Scientist: The target is the flagellar protein FliJ from Aquaspirillaceae: MPVSKYELLIRLAAEKCDDAAHAMNAARQRMETARQRLQQLAQFLADYLHRRIARGEQGMSSGQWVDYQQFIERLQEAIDLQRREVDSSQIAYDKATAAWQEARKKLKALEKLQEQEELRARLREAKREQKQTDEFAARIFRESRSRI

The starting design is a 94-residue minibinder: DDDDDDDDADRIDELLLRAIRDIARLFVRFVFRQFGDTPQGRRVRRLLRGILARLERATDPTAALRALRQLPKIGNEFLDRIDDEDDRRRRRRR

Predicted complex (target, then binder):
């Protein structure tokens, strides 16, 4: 049997599906890393605020207050930056997942078309074999009737 | 388009590393003002400087964040010990 056009198209679609799966896995890892980093920053802030250094119950010099404000502001900026990365990486993961699902759907559609073509080919071959059998039987029947 | 996404992720990593280092420096400066020039304070400063040096060399923000989280534990632990010594001195002087 010659290679069908579906076989080539299936090979190309499978390659695209594999590529999309790799991109989806990379995006998932980026998202998971971003979430872990945000959690670590949030925990650092919680650890610091829970400790007596952050409570301010003992009062602060003007220098200590400025240092505290700079520290809190810089930490909040880092948390905000990482929140945006979590949001961005979530969007990227959702997009990669949708692309993989679309590539998989196209691959399945092509596999179904190949399956249908194979079934039609088997039915055509069975029909040819039945016709040959019927022609042979008809010839034998005619030959037996014409002999005495 | 894929190159633009990779560039953005590398840029975010660089910004986060810079932020982690800035946060660590600010935290250590704030903590250094809590300790006088005592043997315990000098030891705390040495330990915190060691972590800062590691953060300056770090290229992986996840590892840098783990190191950053060690700073409050070290600083607060030594502050607790200093308070305990001050309480013992006060009780002896009475």
């Amino acid at each position: 049997m010659p290679v069908s056009k579906y076989e080539l198209l299936i090979r190309l679609a499978a390659e695209k599906c594999d590529d999309a799966a790799h991109a989806m896995n990379a995006a998932r890892q980026r998202m998971e890393t971003a979430r872990q980093r945000l959690q670590q920053l949030a925990q650092f802030l919680a650890d610091y605020l829970h400790r007596r250094i952050a409570r301010g119950e003992q009062g602060m010099s003007s220098g200590q207050w400025v240092d505290y404000q700079q520290f809190i502001e810089r930490l909040q900026e880092a948390i905000d930056l990482q929140r945006r990365e979590v949001d961005s990486s979530q969007i990227a993961y959702d997009k990669a997942t949708a692309a993989w699902q679309e590539a998989r759907k196209k691959l399945k559609a092509l596999e179904k078309l190949q399956e249908q073509e194979e079934l039609r080919a088997r039915l055509r071959e069975a029909k040819r074999e039945q016709k040959q059998t019927d022609e042979f039987a008809a010839r034998i029947f005619r030959e037996s009737r014409s002999r005495i | 388009d894929d190159d633009d996404d990779d560039d953005d992720a590398d840029r975010i990593d660089e910004l986060l590393l810079r932020a982690i280092r800035d946060i660590a420096r600010l935290f250590v400066r704030f903590v250094f003002r809590q300790f006088g020039d005592t043997p315990q304070g000098r030891r705390v400063r040495r330990l915190l400087r060691g972590i800062l040096a590691r953060l300056e060399r770090a290229t992986d923000p996840t590892a840098a964040l783990r190191a950053l989280r060690q700073l409050p534990k070290i600083g607060n632990e030594f502050l607790d010990r200093i308070d305990d010594e001050d309480d013992r001195r006060r009780r002896r002087r009475r």

Where do they meet?

Colleague: The binder's first and third helices lie against a helical face of the target. There, Phe44, Tyr48, Phe71 and Leu75 form a hydrophobic center, bordered by charged residues including Arg37, Arg51, Asp67 and Arg74. Every structure and binding effect we discuss is a model prediction, not an experimental finding. Each candidate is compared with the template, the best design so far.

Scientist: The first candidate swaps binder phenylalanine 30 to histidine and aspartate 83 to alanine. For binding, is it an upgrade or a downgrade?

Colleague: A predicted upgrade, and both swaps enter the template. In the first helix, Phe30 rests against target Met60, Gln64 and Asp67. His30 instead meets Tyr48 and Tyr68 and hydrogen-bonds to Tyr48, so a polar ring may suit these tyrosines. Position 83 makes no steady contact either way, but the swaps come together and neither can take sole credit.

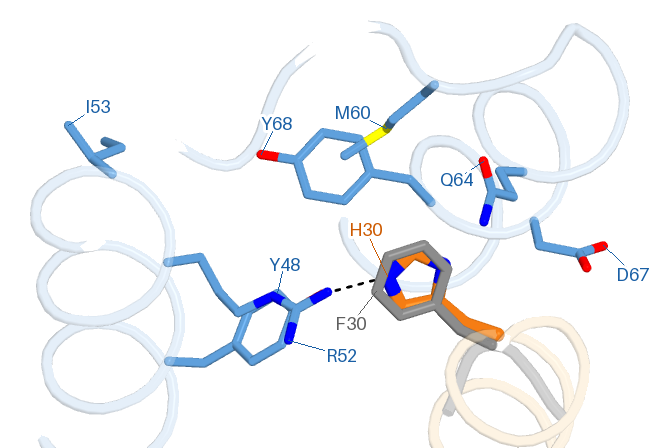
Phenylalanine 30 to histidine, with the old side chain gray, the new one orange, and target residues including Tyr48, Gln64 and Tyr68 blue. Only one of the repeated predictions is pictured each time, with dashes for its possible hydrogen bonds; the text counts only contacts that most of the models share.

Scientist: Is a candidate with isoleucine 23 to lysine and histidine 30 to arginine predicted to be the better binder?

Colleague: No, predicted far worse, so the template stays. Binder Ile23 sits among target Phe44, Phe71, Arg74 and Leu75. Lysine would put a charge in that largely oily patch, while arginine replaces the ring beside the target's tyrosines. Either could hurt, but this candidate cannot be placed reliably, so that is inference.

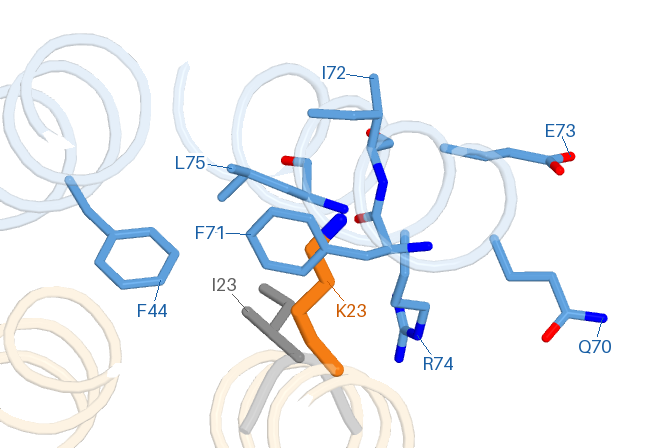
Isoleucine 23 to lysine, laid onto the earlier design's pose, near target Phe44, Phe71, Arg74 and Leu75.

Scientist: With arginine 29 to lysine, would the binder lose grip?

Colleague: No, its predicted grip stays about the same, and Arg29 remains. This first-helix arginine forms a salt bridge with target Asp67 and a hydrogen bond with Gln70. Lysine loses the hydrogen bond but keeps the bridge, suggesting that either positive side chain serves.

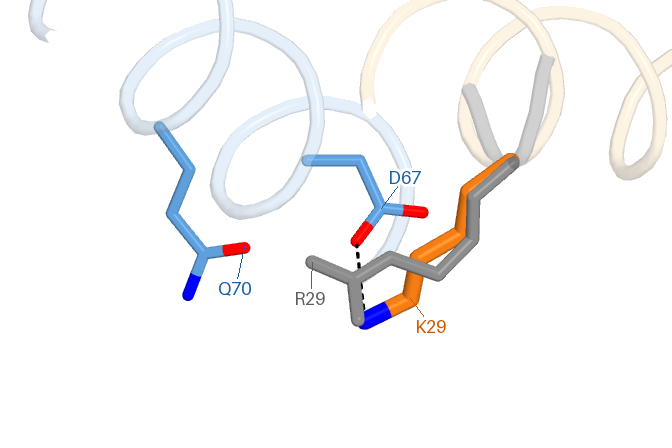
Arginine 29 to lysine, beside target Asp67 and Gln70.

Scientist: Which way do arginine 33 to serine and arginine 66 to glutamate shift affinity?

Colleague: Neither way; predicted affinity is about unchanged, and neither is kept. Binder Arg33 pairs with target Asp67 and leans on Gln64, whereas the short serine only brushes Gln64. Position 66 grazes target Gln40 before and after. The lost salt bridge seems dispensable, though binder Asn76 also gains contact with target Arg51.

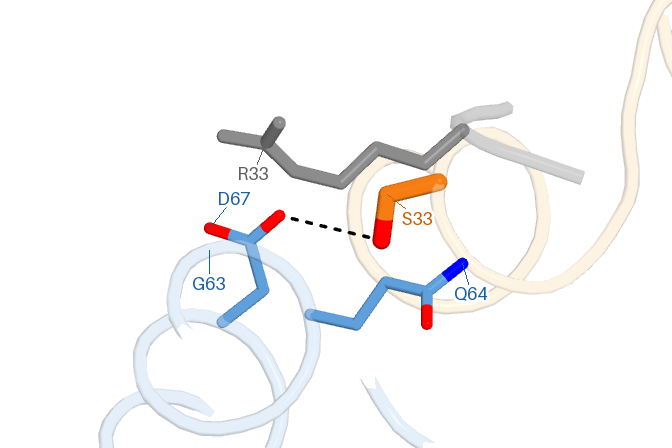
Arginine 33 to serine, with target Gly63, Gln64 and Asp67.

Scientist: What happens to binding if we go with threonine 62 to aspartate?

Colleague: It is predicted to improve, and Asp62 joins the template. Near the start of the third helix, a hydrogen bond to target Arg37 becomes a salt bridge. Binder Asp60 gives up its own bridge to that arginine, so position 62 may be the better place for the negative charge. Binder Arg69 also gains a hydrogen bond to target Gln40.

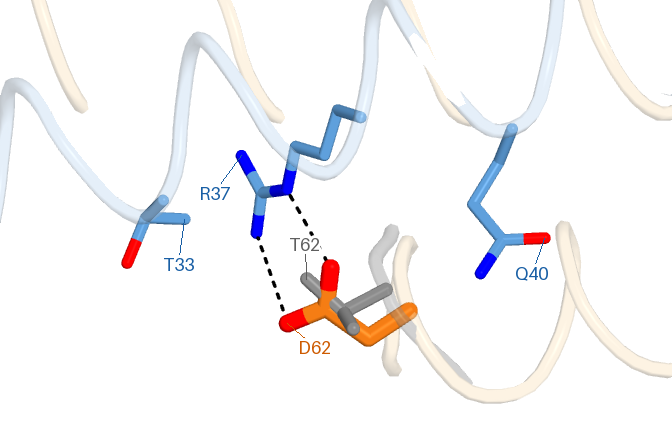
Threonine 62 to aspartate, near target Thr33, Arg37 and Gln40.

Scientist: Would you class isoleucine 12 to histidine as affinity-enhancing, affinity-reducing or neutral?

Colleague: Affinity-enhancing in the predictions, so His12 is carried forward. Early in the first helix, Ile12 lies against target Glu85. Histidine keeps that contact, reaches Leu81 and Gln82, and hydrogen-bonds to Gln82. This partly polar patch plausibly prefers a ring that can both pack and form hydrogen bonds.

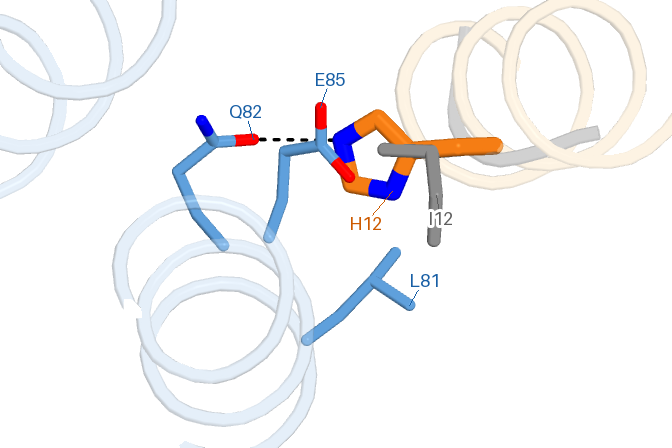
Isoleucine 12 to histidine, with target Leu81, Gln82 and Glu85.

Scientist: Is alanine 9 to valine an upgrade or a downgrade?

Colleague: Neither; it is a predicted sideways move, and Ala9 stays. Alanine has no steady partner, while the larger valine reaches target Arg30. A small contact at the edge of the site apparently adds little.

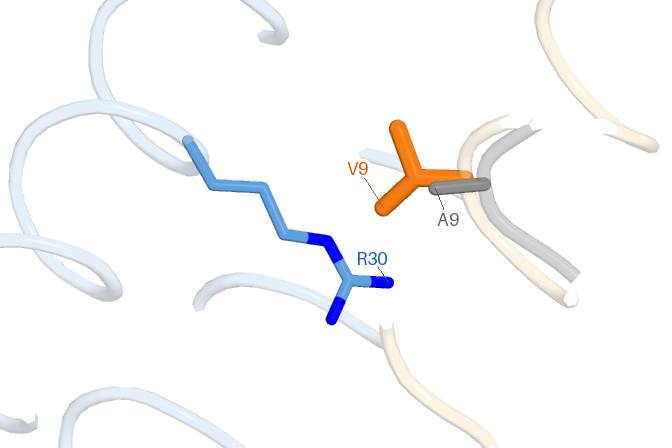
Alanine 9 to valine, beside target Arg30.

Scientist: Does leucine 68 to phenylalanine give a better binder?

Colleague: No, predicted worse, so Leu68 stays. Both side chains meet target Phe44 from the third helix. With phenylalanine, however, binder Asp22, Ile23 and His30 lose their packing against target Arg74, Phe44 and Asp67, respectively. The bulkier ring may crowd the center and disturb how the first helix sits.

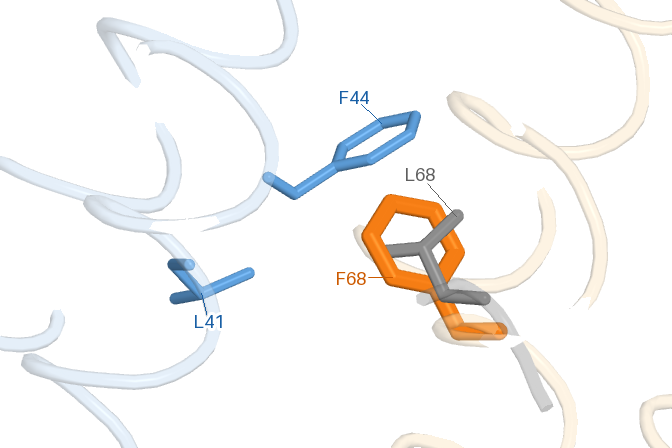
Leucine 68 to phenylalanine, near target Leu41 and Phe44.

Scientist: Would alanine 9 to valine together with glutamine 34 to methionine loosen the grip?

Colleague: No, the modelled grip holds about level, and neither is adopted. Val9 again reaches target Arg30. Binder Gln34 only skims target Ile53, and methionine only skims Gln64, so its hydrophobic side chain probably finds little to cover.

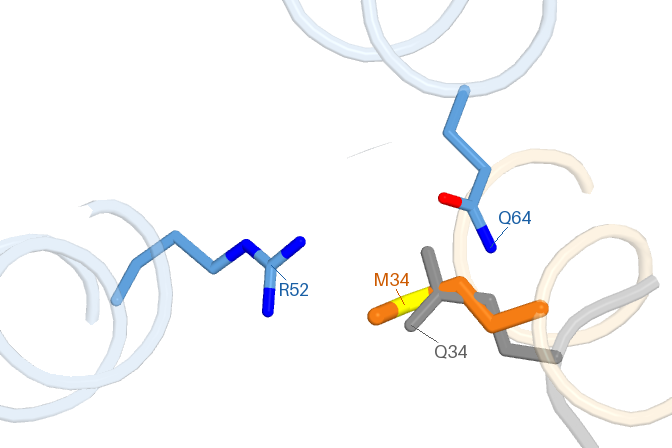
Glutamine 34 to methionine, with the old binder laid onto the new pose, near target Arg52 and Gln64.

Scientist: In which direction do glutamine 34 to phenylalanine and alanine 83 to glutamate move affinity?

Colleague: Neither; affinity is expected to stay similar, and the template stands. Both positions go from glancing to fuller contact: Phe34 rests on target Gln64, and Glu83 forms a salt bridge with target Arg52. Such peripheral contacts may barely repay the cost of displacing water.

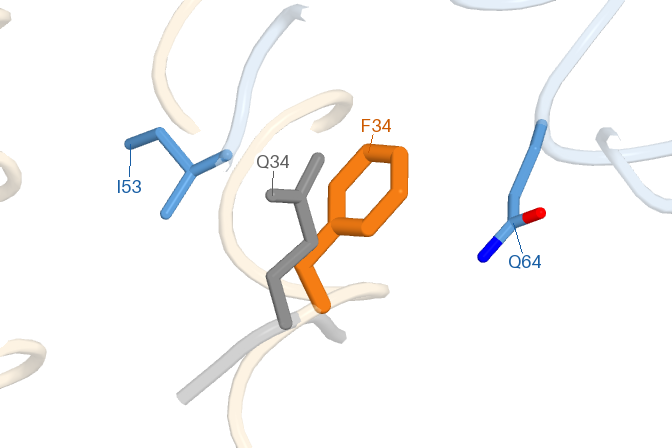
Glutamine 34 to phenylalanine, with target Ile53 and Gln64.

Scientist: What happens to binding with phenylalanine 27 to tyrosine?

Colleague: Very little, by prediction, so Phe27 remains. From the first helix it touches target Phe44, Tyr48 and Phe71. The more polar tyrosine retains only Phe71, while binder Asn76 gains a hydrogen bond to target Arg51. These changes may offset each other.

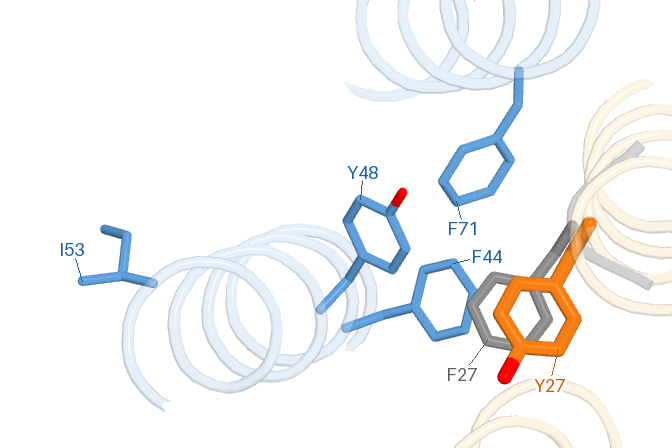
Phenylalanine 27 to tyrosine, near target Phe44, Tyr48 and Phe71.

Scientist: Is leucine 26 to lysine affinity-enhancing, affinity-reducing or neutral?

Colleague: Neutral as computed, and Leu26 stays. Both residues lie along target Gln70, Phe71 and Arg74. Lysine's long hydrocarbon stem can probably stand in for leucine here while its charged tip stays in water.

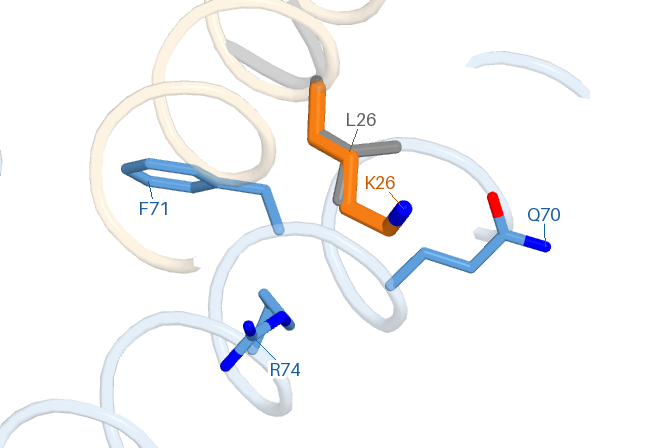
Leucine 26 to lysine, beside target Gln70, Phe71 and Arg74.

Scientist: And arginine 33 to aspartate, upgrade or downgrade?

Colleague: A sideways move in the predictions, so the template keeps Arg33. Aspartate loses the salt bridge to target Asp67 and the contact with Gln64, and finds no steady replacement. Tolerance of a charge reversal, alongside the serine result, suggests that this bridge contributes little.

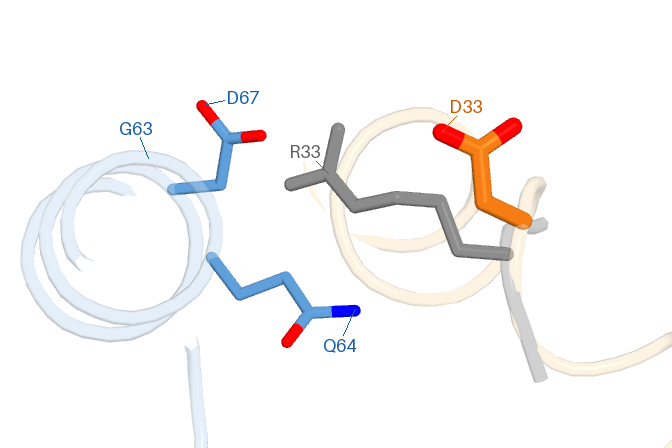
Arginine 33 to aspartate, with target Gly63, Gln64 and Asp67.

Scientist: Is glutamine 34 to phenylalanine on its own predicted to bind better?

Colleague: No, predicted comparable, and it is not kept. The ring again trades a faint touch on target Ile53 for firmer contact with Gln64. Extra hydrophobic bulk at this end of the first helix seems to bring no benefit.

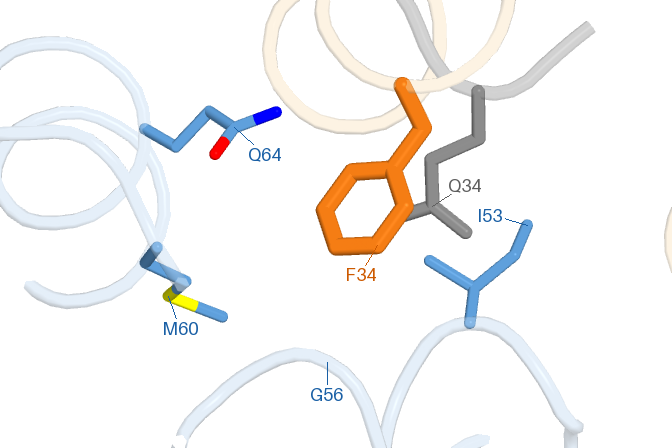
Glutamine 34 to phenylalanine, near target Ile53, Gly56, Met60 and Gln64.

Scientist: Would leucine 79 to methionine cost the binder any grip?

Colleague: No, its computed grip is much the same, and Leu79 remains. This third-helix leucine contacts target Arg52 and Ile53, whereas the more flexible methionine lies against Arg55. That looks like an even exchange.

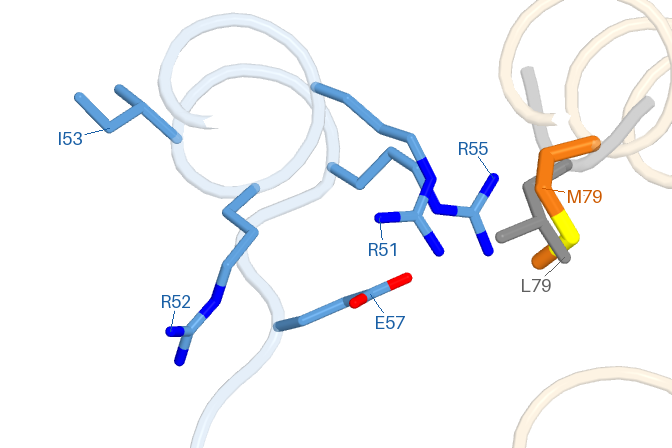
Leucine 79 to methionine, with target Arg52, Ile53 and Arg55.

Scientist: Which way does affinity go with leucine 15 to valine and lysine 73 to arginine?

Colleague: Neither way, according to the predictions, so both are set aside. Val15 meets target Leu81 more fully than leucine does, but binder His12 loses its packing against target Gln82, perhaps cancelling any gain. Position 73 stays positive and hardly reaches target Asp47 in either form.

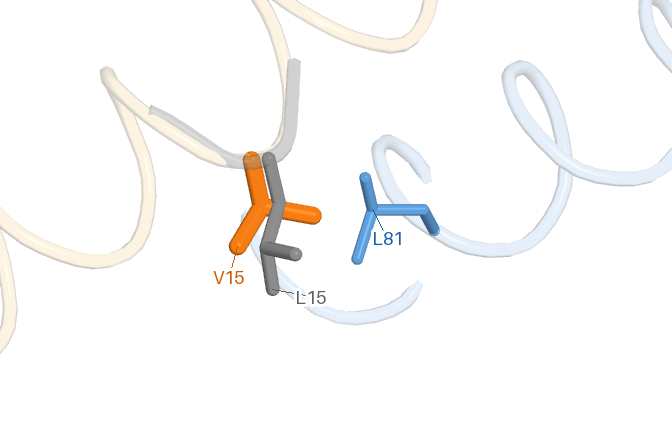
Leucine 15 to valine, beside target Leu81.

Scientist: What happens if we go with isoleucine 23 to valine and proline 72 to glycine?

Colleague: Predicted binding improves, and both enter the template. Val23 keeps target Phe71, Arg74 and Leu75 but leaves Phe44. In the third helix, Pro72 presses against target Phe44 and Asp47, while glycine just grazes Phe44. Binder Leu16 and Ala19 now reach target Leu81 and Ala78, and binder Arg33 gains a backbone hydrogen bond with target Gln64. Some contacts go, including binder Phe27 with target Tyr48. Smaller residues may let the helices settle differently, and removing proline may ease helical strain, but neither swap is tested alone.

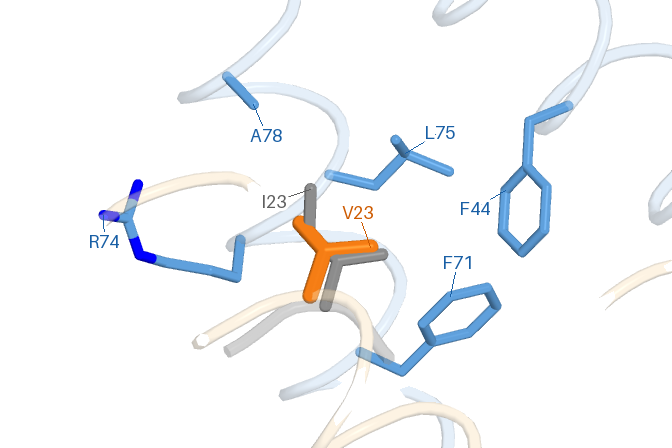
Isoleucine 23 to valine, among target Phe44, Phe71, Arg74, Leu75 and Ala78.

Scientist: How would you classify asparagine 76 to methionine: enhancing, reducing or neutral?

Colleague: Neutral for predicted affinity, so Asn76 stays. Asparagine touches target Arg51, and methionine adds Phe44, Asp47 and Tyr48. However, binder Asp80 and Asp84 lose their salt bridges to target Arg55, which may cancel the benefit of the broader packing.

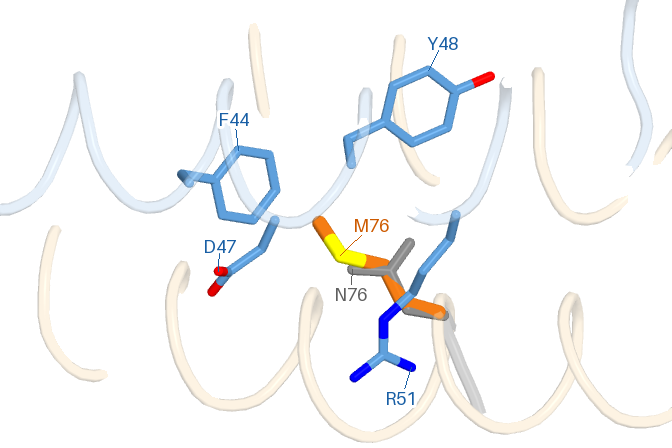
Asparagine 76 to methionine, with target Phe44, Asp47, Tyr48 and Arg51.

Scientist: Which design comes out best overall?

Colleague: The one carrying His12, Val23, His30, Asp62, Gly72 and Ala83. It is predicted to bind far better than the starting design, and its interface is modelled with confidence. Its sequence is: DDDDDDDDADRHDELLLRAIRDVARLFVRHVFRQFGDTPQGRRVRRLLRGILARLERATDPDAALRALRQLGKIGNEFLDRIADEDDRRRRRRR

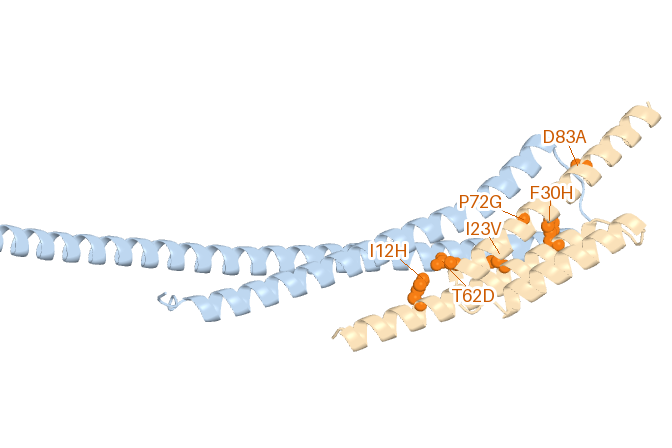
The whole final complex, with the target pale blue, the binder pale orange, and side chains that differ from the start as orange spheres.

Scientist: So what does this target want from a binder?

Colleague: The predictions favor a closely fitted hydrophobic center, with binder Val23, Leu26, Phe27, Leu65 and Leu68 covering target Leu41, Phe44, Phe71 and Leu75. Valine at 23 and glycine at 72 are favored as a pair. On either side, they favor polar rings that hydrogen-bond: His12 to target Gln82 and, in a swap made alongside Ala83, His30 to target Tyr48.

Acidic binder residues match the target's arginines: Asp13 and Asp62 at Arg37, Asp22 at Arg74, and Asp80 and Asp84 at Arg55. Of these, only Asp62 is supported by a swap of its own. Added contacts at binder positions 9 and 34 bring little, and position 33 tolerates either charge. The predictions argue against phenylalanine's bulk at 68 and, most strongly, against placing positive charges at 23 and 30 together.